The starting design is a nanobody modelled against a cupin from Dehalogenimonas etheniformans. Nothing here has been tested in an assay: the structures and all effects on binding are a model's predictions.

Target: MTNEILHKSFKTPDQTMTPPNTKVEIVKLGDYTFTKYTFQPGWRWSKDIKPIMKTDFDQVPHVAYQISGRMVIKLAQGKEVEVGPDEPNIVPAGHDAWVIGNEPAVYLTVEMGTKG

Starting nanobody: QVQLQESGGGLVQAGGSLRLSCAASERTIRGFTIGWFRQAPGREREFLAQINGFVGVTYYAESVKDRTTISRDNAKNTVYLEMNNLNADDTGIYFCAAKLGYFGTVTGGADYWGQGTQVTVSS

The predicted pose of the binder on its target:
């Protein structure tokens, strides 16, 4: 942990990537990674990301905040939840997800490193 | 839960090369960032390199980047570390480590660690 205030705008991210129908912007501040996803209408993990990941479901859990747009998150066991703007959410491993409506969904995740 | 197993350590002559493997099981490495660290006796654990399993982006410690390569084979669920021009200062236990997430890093901390493999560089 630093004794300084760390801050950085997503207007100047440390890294940008464009997986299918997605823009990913990454900001690293000390031990934390902030990742902002912009998912286009029609995006679905099982359509757009599964061919790369080669798993039946997304096995990466999320601690997240929905900035804008709407999405459905569906667990492997079948339960679905719709998330919308201004909603924090915690998503366990083993899910699919997709954008609903005609607007992009903007989704923020935060990851912290653990002490070894 | 991912399990990590290092291999490829042992005795190496100065000026030689090492190639270490980190085989992952239980889960695909595509959802992790995998890195290598080493620790000599009486010293702090030192970061060497990392590779992102999702997209393959690499990052190297400045002290070793000119002689070190990290790579992955997602089909074999394995990450490799190659280091050339070894010297006595390279002696230590080499660990692989994993951080869960599409875009995480191991330098701020890792979720999982292997047991380590000893590399000894002889004069």
């Amino acid at each position: 942990m630093t004794n300084e205030i760390l801050h950085k705008s997503f207007k100047t991210p440390d890294q940008t990537m464009t997986p299918p129908n997605t823009k990913v912007e990454i900001v690293k501040l000390g031990d934390y990674t902030f990742t902002k996803y912009t998912f286009q209408p029609g995006w679905r993990w099982s359509k757009d990301i599964k061919p790369i990941m080669k798993t039946d479901f997304d096995q990466v859990p999320h601690v997240a905040y929905q900035i804008s747009g709407r999405m459905v998150i569906k667990l492997a066991q079948g339960k679905e939840v719709e998330v919308g703007p201004d909603e924090p959410n915690i998503v366990p491993a083993g899910h699919d997800a997709w954008v609903i409506g005609n607007e992009p969904a903007v989704y923020l995740t935060v990851e912290m490193g653990t002490k070894g | 839960q991912v399990q990590l197993q290092e291999s490829g350590g042992g005795l190496v002559q100065a000026g030689g090369s090492l190639r270490l493997s980190c085989a992952a099981s239980e889960r695909t490495i595509r959802g992790f960032t995998i890195g290598w660290f080493r620790q000599a006796p009486g010293r702090e654990r030192e970061f060497l390199a990392q590779i992102n399993g999702f997209v393959g982006v690499t990052y190297y410690a400045e002290s070793v980047k000119d002689r070190t390569t990290i790579s992955r084979d997602n089909a074999k669920n394995t990450v490799y570390l190659e280091m050339n021009n070894l010297n006595a200062d390279d002696t230590g236990i080499y660990f692989c480590a994993a951080k869960l997430g599409y875009f995480g890093t191991v330098t701020g901390g890792a979720d999982y660690w292997g047991q380590g493999t000893q590399v000894t560089v002889s004069s």

Residues are numbered sequentially along each chain, without an antibody numbering scheme.

The nanobody meets the target with all three CDR loops. In CDR3, Y102 hydrogen-bonds to target W45 and D58, while F103 lies against target M17 and the strand residues V24, I26, T35 and Y37. Nearby, L100 rests on target P61, and K99 hydrogen-bonds to the backbone of target M112. CDR2 places F54 against the target's helical I49, I52 and M53. From CDR1, R27 and R30 hydrogen-bond to the target backbone at Q59 and I52, respectively.

## Design 1: Y102->R

With Y102->R in CDR3, predicted binding is far weaker than for the starting design. Besides making its hydrogen bonds, the tyrosine fits against target M53, D58, V60 and H62. Arginine might seem a good partner for D58, but the model finds no reliable pose. A flexible, charged chain probably cannot replace a flat ring in this partly nonpolar site.

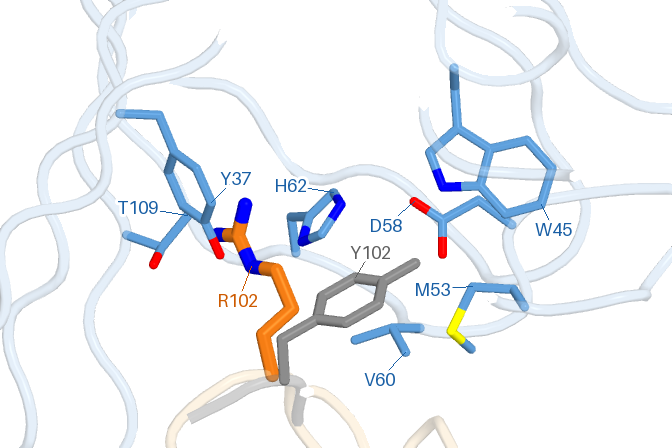
Y102->R overlaid on the earlier pose near target W45, M53, D58, V60 and H62, with the old side chain gray, the new one orange and target residues blue. In every panel, a dashed line is a polar contact in that particular model; the text goes by what most predictions agree on, which may be fewer bonds.

## Design 2: G31->D

The CDR1 substitution G31->D ranks far lower than the start. Glycine only grazes target M53 and V60, and with aspartate the binder's placement becomes uncertain. A plausible reason is the cost of pushing a charge against two hydrophobic side chains.

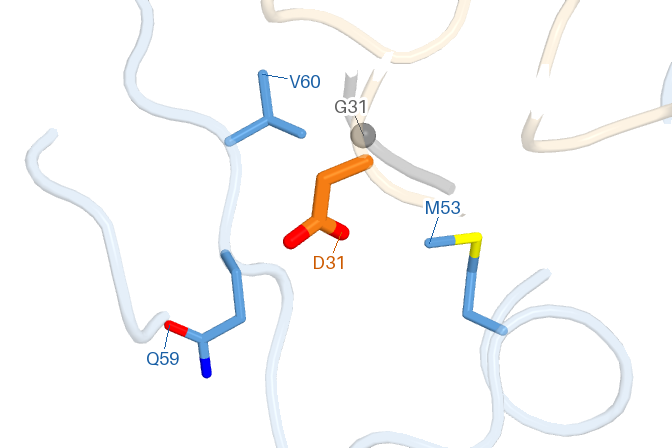
G31->D beside target M53, Q59 and V60.

## Design 3: R30->Y and T105->W

Combining R30->Y in CDR1 with T105->W in CDR3 underperforms badly in silico. R30 lies along target M53 and K54 as it bonds to I52, and T105 sits against target K28. No dependable complex emerges with the two aromatic rings. Either could crowd the interface, and their effects cannot be separated.

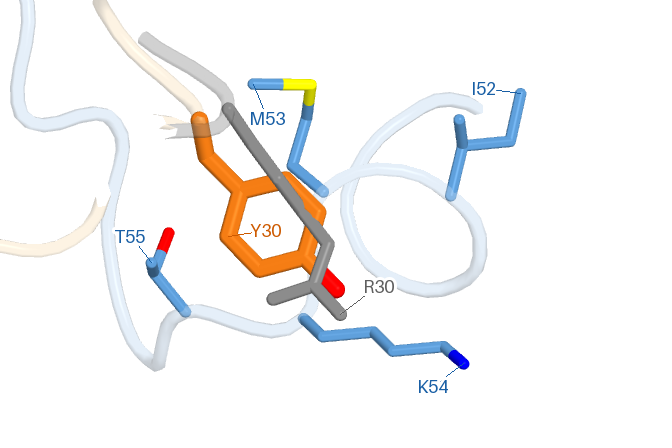
R30->Y with target I52, M53, K54 and T55.

## Design 4: K99->R and Y102->G

Two CDR3 substitutions, K99->R and Y102->G, make predicted binding much weaker. The model cannot place this binder with confidence. Arginine could in principle keep lysine's bond to the target M112 backbone, whereas glycine offers neither tyrosine's ring nor its hydroxyl. That loss is the likelier cause, though it is not isolated.

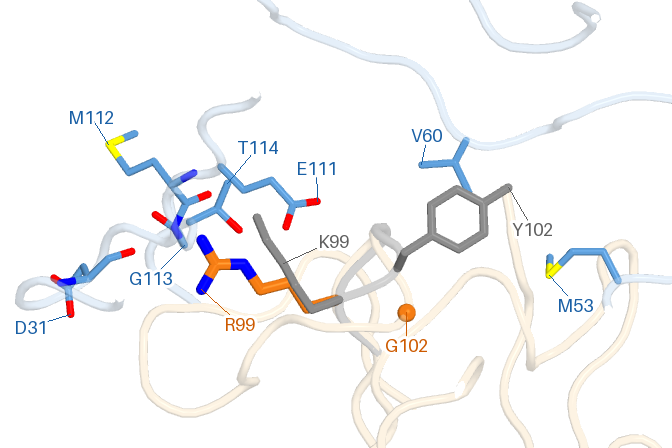
K99->R and Y102->G overlaid on the earlier pose near target M53, V60, E111, M112 and G113.

## Design 5: R30->T and V57->R

The design carrying R30->T in CDR1 and V57->R in CDR2 ranks well below the start. It has no convincing pose. Threonine may be too short to follow arginine's path along target I52, M53 and K54, while position 57, barely in reach of target Q15, takes on bulk and charge. Either could be responsible.

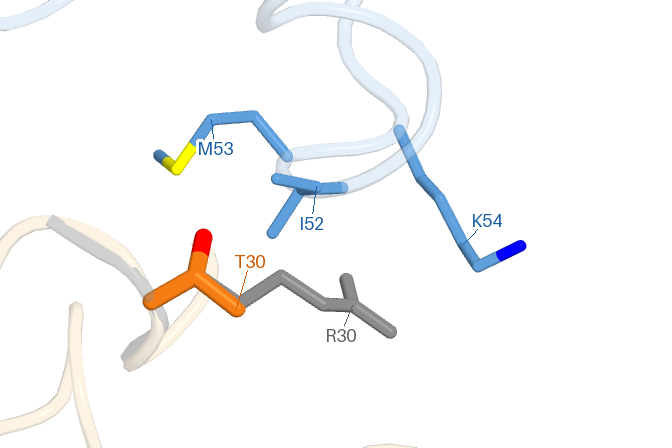
R30->T overlaid on the earlier pose beside target I52, M53 and K54.

## Design 6: D111->E

With D111->E in CDR3, the design outperforms the start in silico. Aspartate hardly reaches target T114, but glutamate, with the same charge and an extra methylene, rests against it. Binder K99 gains contact with target G113, and backbone hydrogen bonds appear from binder Y102 to target E111 and from binder F103 to target T33. The added reach seems to help seat the whole loop. This becomes the best design so far.

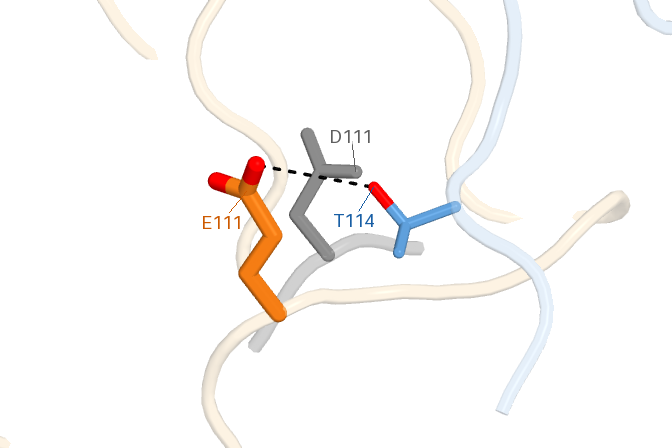
D111->E next to target T114.

## Design 7: K99->E and Y102->D

Adding K99->E and Y102->D to CDR3 leaves predicted binding far weaker than for the best design so far. No trustworthy pose remains. Glutamate lacks the amine that lysine offers the target M112 backbone, and aspartate replaces the tyrosine ring with a negative charge near target D58 and E111. Both lost contacts and repulsion may contribute.

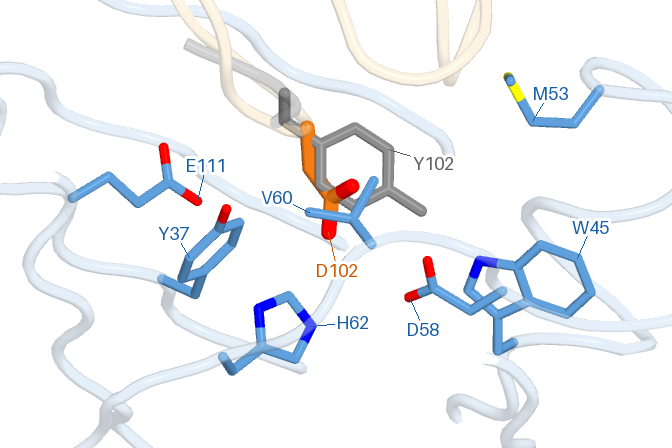
Y102->D among target W45, M53, D58, V60, H62 and E111.

## Design 8: G31->N and G104->H

G31->N in CDR1, paired with G104->H in CDR3, ranks much lower than the best design so far. Both glycines make only glancing contact, G31 with target M53 and V60, and G104 with target T33 and E111. With larger, polar replacements the model settles on no clear pose. Limited room or altered backbone preferences at either site could explain this.

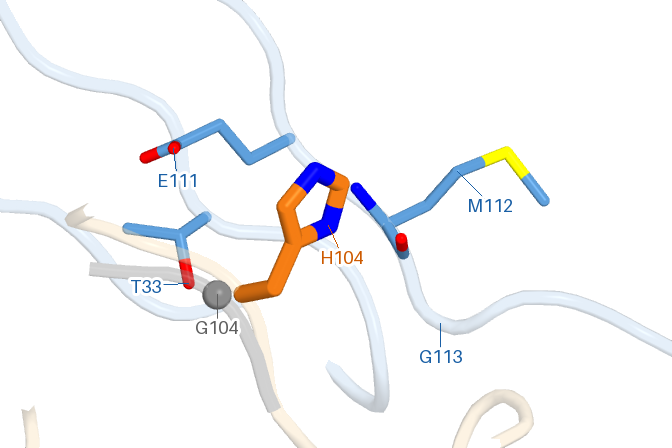
G104->H overlaid on the earlier pose near target T33, E111, M112 and G113.

## Design 9: G31->P and V55->L

Predicted binding is stronger with G31->P in CDR1 and V55->L in CDR2. Proline makes fuller contact than glycine, lying against target M53 and Q59, and may stiffen the loop. Its nonpolar ring could suit this spot better than aspartate or asparagine. Leucine keeps valine's contact with target M17 and extends to P19.

There are costs: binder R30 loses its bond to target I52 and sits near the like-charged K54, and binder K99 leaves target G113. Neither substitution can take sole credit, and both join D111->E in the best design so far.

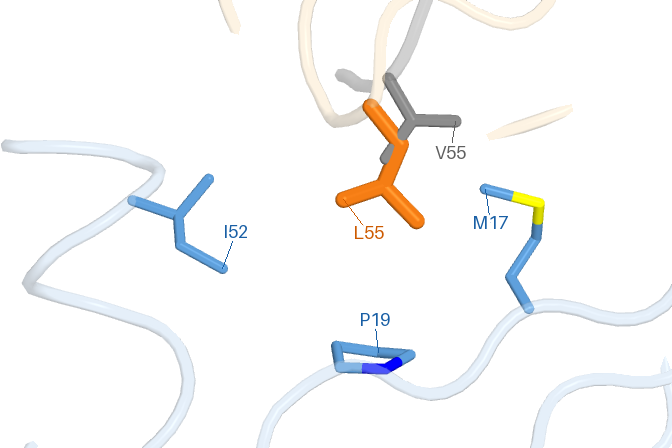
V55->L with target M17, P19 and I52.

## Design 10: F103->V

On its own, F103->V in CDR3 underperforms the best design so far by a wide margin in silico. Valine touches target M17, I26 and T35, but loses phenylalanine's contacts with V24 and Y37 and its backbone hydrogen bonds to K28, T33 and E111. Binder K99, Y102 and T107 also lose hydrogen bonds, although R30 regains its own. Hydrophobicity alone seems insufficient: a large ring probably fills this surface and steadies the loop.

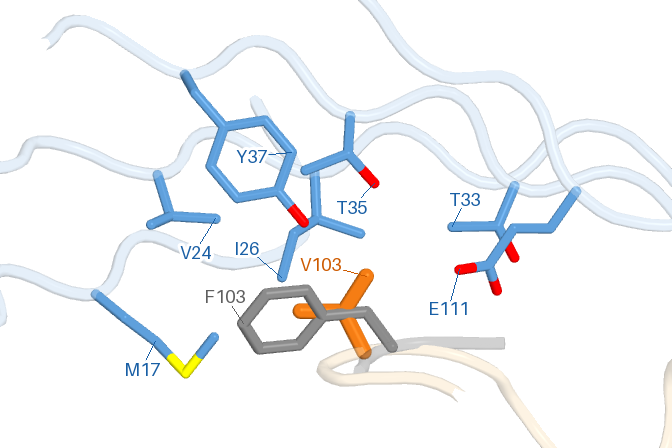
F103->V against target M17, V24, I26, T35 and Y37.

## Design 11: Y102->Q

The single CDR3 substitution Y102->Q ranks far lower. Glutamine can hydrogen-bond, yet no reliable complex is found. It presumably cannot bridge target W45 and D58 while covering M53, V60 and H62 as tyrosine does.

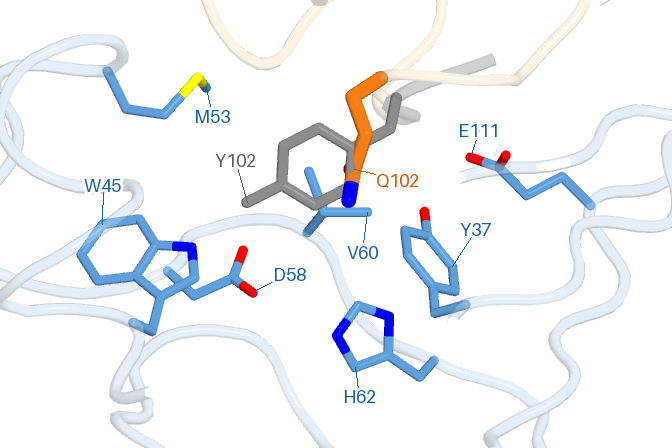
Y102->Q overlaid on the earlier pose among target W45, M53, D58, V60 and H62.

## Design 12: Y102->N

Y102->N likewise gives much weaker predicted binding. The shorter amide has even less reach toward target W45 and D58, and the pose is again unresolved. Since neutral replacements fare poorly along with charged ones, the common problem is probably the loss of tyrosine's shape and placed hydroxyl.

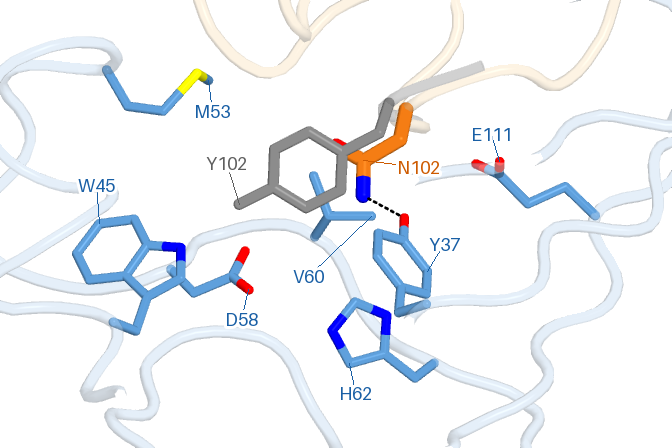
Y102->N with target W45, M53, D58, V60 and H62.

## Design 13: R30->M and F103->S

Together, R30->M in CDR1 and F103->S in CDR3 rank far below the best design so far. The nanobody adopts a different pose. Methionine only brushes target I52 and M53, where arginine lay along M53 and K54, and serine makes no lasting contact in place of phenylalanine's spread across the strands. Design 10 suggests that losing the ring could be enough, though methionine may contribute.

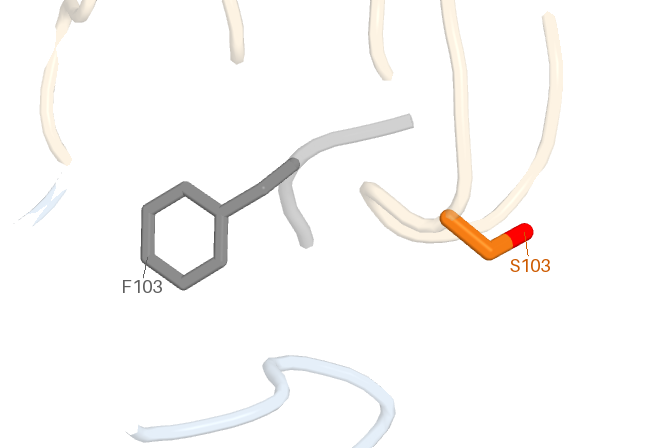
F103->S with the old binder overlaid on the new pose and no target residue close enough to draw.

## Design 14: T58->A

For T58->A in CDR2, predicted binding is far weaker. Threonine and alanine alike scarcely touch target Q15, so the local contacts do not explain the result. Elsewhere, binder P31 leaves target M53, and binder Y102 and F103 lose their backbone bonds to target E111. Threonine may support the nanobody's shape indirectly.

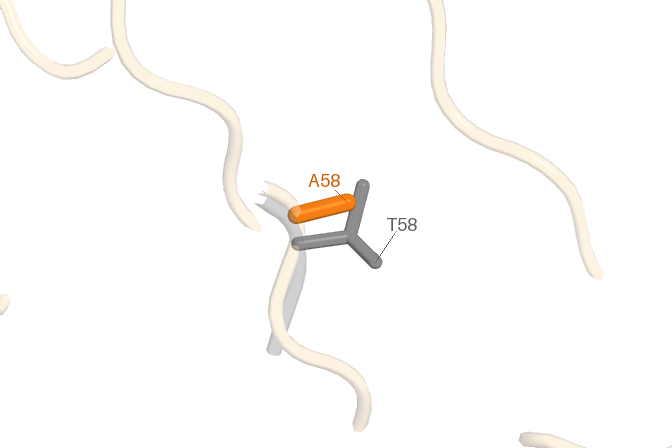
T58->A, with no target residue close enough to draw.

## Design 15: T33->V and A110->E

With T33->V in CDR1 and A110->E in CDR3, the design ranks higher. Binder position 33 has no steady target contact before or after. Alanine at 110 has none in the preceding best design, and glutamate just grazes target T114.

The clearer changes lie elsewhere. Binder T105 gains a hydrogen bond to target K28, and binder T107 trades its bond to target D31 for close contact with D31 and G113, while binder P31 loses target M53. The benefit may come from a small adjustment of the loops and cannot be assigned to either substitution. Both are carried forward.

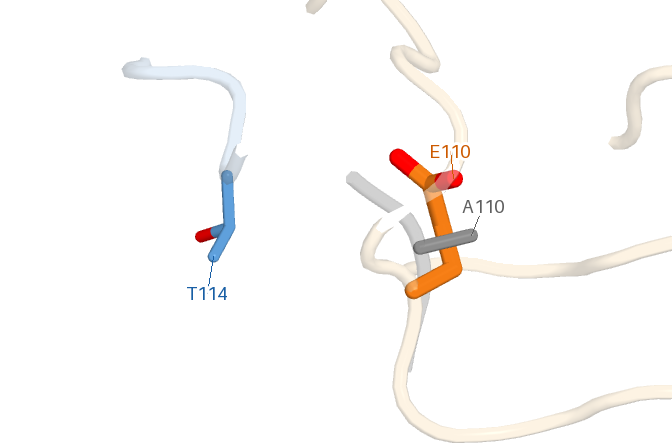
A110->E beside target T114.

## Design 16: R30->E and F103->H

R30->E in CDR1 with F103->H in CDR3 underperforms sharply in silico against the new best design so far. Glutamate might be expected to complement target K54, and histidine retains a ring, yet no credible pose results. Histidine may be too small and polar for target M17, V24 and I26, though the charge reversal could also matter.

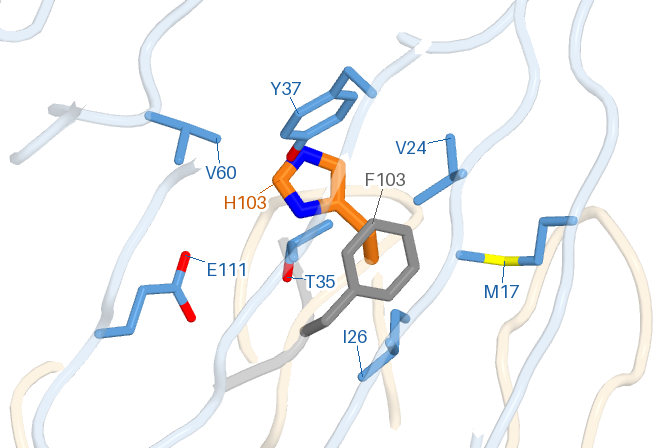
F103->H among target M17, V24, I26, T35 and Y37.

## Design 17: T28->L and G104->H

Predicted binding is much weaker with T28->L in CDR1 and G104->H in CDR3. Leucine lies against target K54, whereas threonine merely skims T55. Histidine presses on target E111, replacing glycine's backbone hydrogen bond to it. Binder Y102 and F103 lose backbone bonds to target E111 and T33, respectively, and binder P31 leaves target Q59. As in design 8, a side chain at 104 may disturb CDR3, but neither design isolates it.

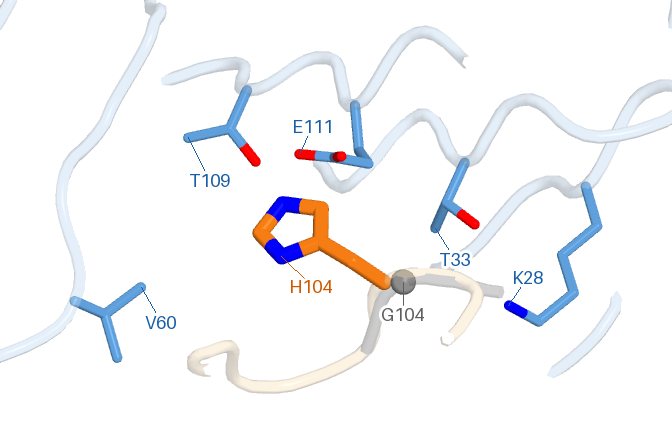
G104->H near target K28, T33, V60 and E111.

## The final design and what the target asks for

Design 15 is the best overall, carrying G31->P, T33->V, V55->L, A110->E and D111->E. It ranks far higher than the start, and its interface is modelled with confidence.

Final nanobody: QVQLQESGGGLVQAGGSLRLSCAASERTIRPFVIGWFRQAPGREREFLAQINGFLGVTYYAESVKDRTTISRDNAKNTVYLEMNNLNADDTGIYFCAAKLGYFGTVTGGEEYWGQGTQVTVSS

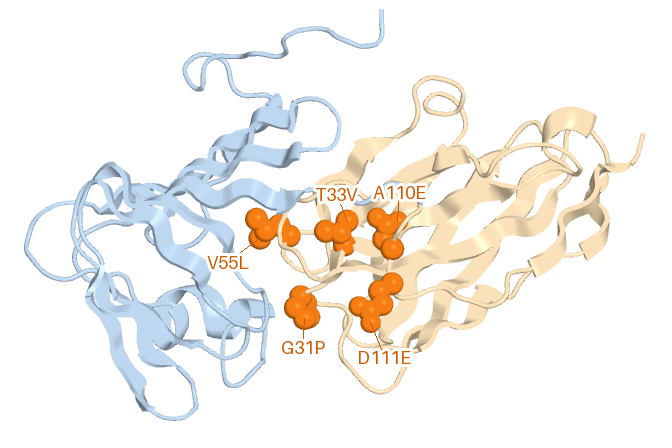
The whole final complex, with the target pale blue, the binder pale orange and side chains that differ from the start as orange spheres.

The predictions favor an interface built around two CDR3 rings. Position 102 suits tyrosine, which bonds to target W45 and D58 while covering M53, V60 and H62. Position 103 suits phenylalanine, large and nonpolar against target M17, V24, I26, T35 and Y37. Around them, the best design keeps K99, G104, T105 and T107, which hydrogen-bond along the target's strands and adjoining loop. Glutamate is preferred to aspartate at binder position 111.

At the edges, the model favors nonpolar contact, with F54 on the target's helical residues and the P31 and L55 pair at target Q59 and M17. V33 and E110 likewise have support only as a pair.

The predictions argue against smaller or charged replacements for either CDR3 ring, aspartate at binder position 31 and alanine at 58. Histidine at 104 and replacements of R30 also call for caution, although these appear only alongside other substitutions.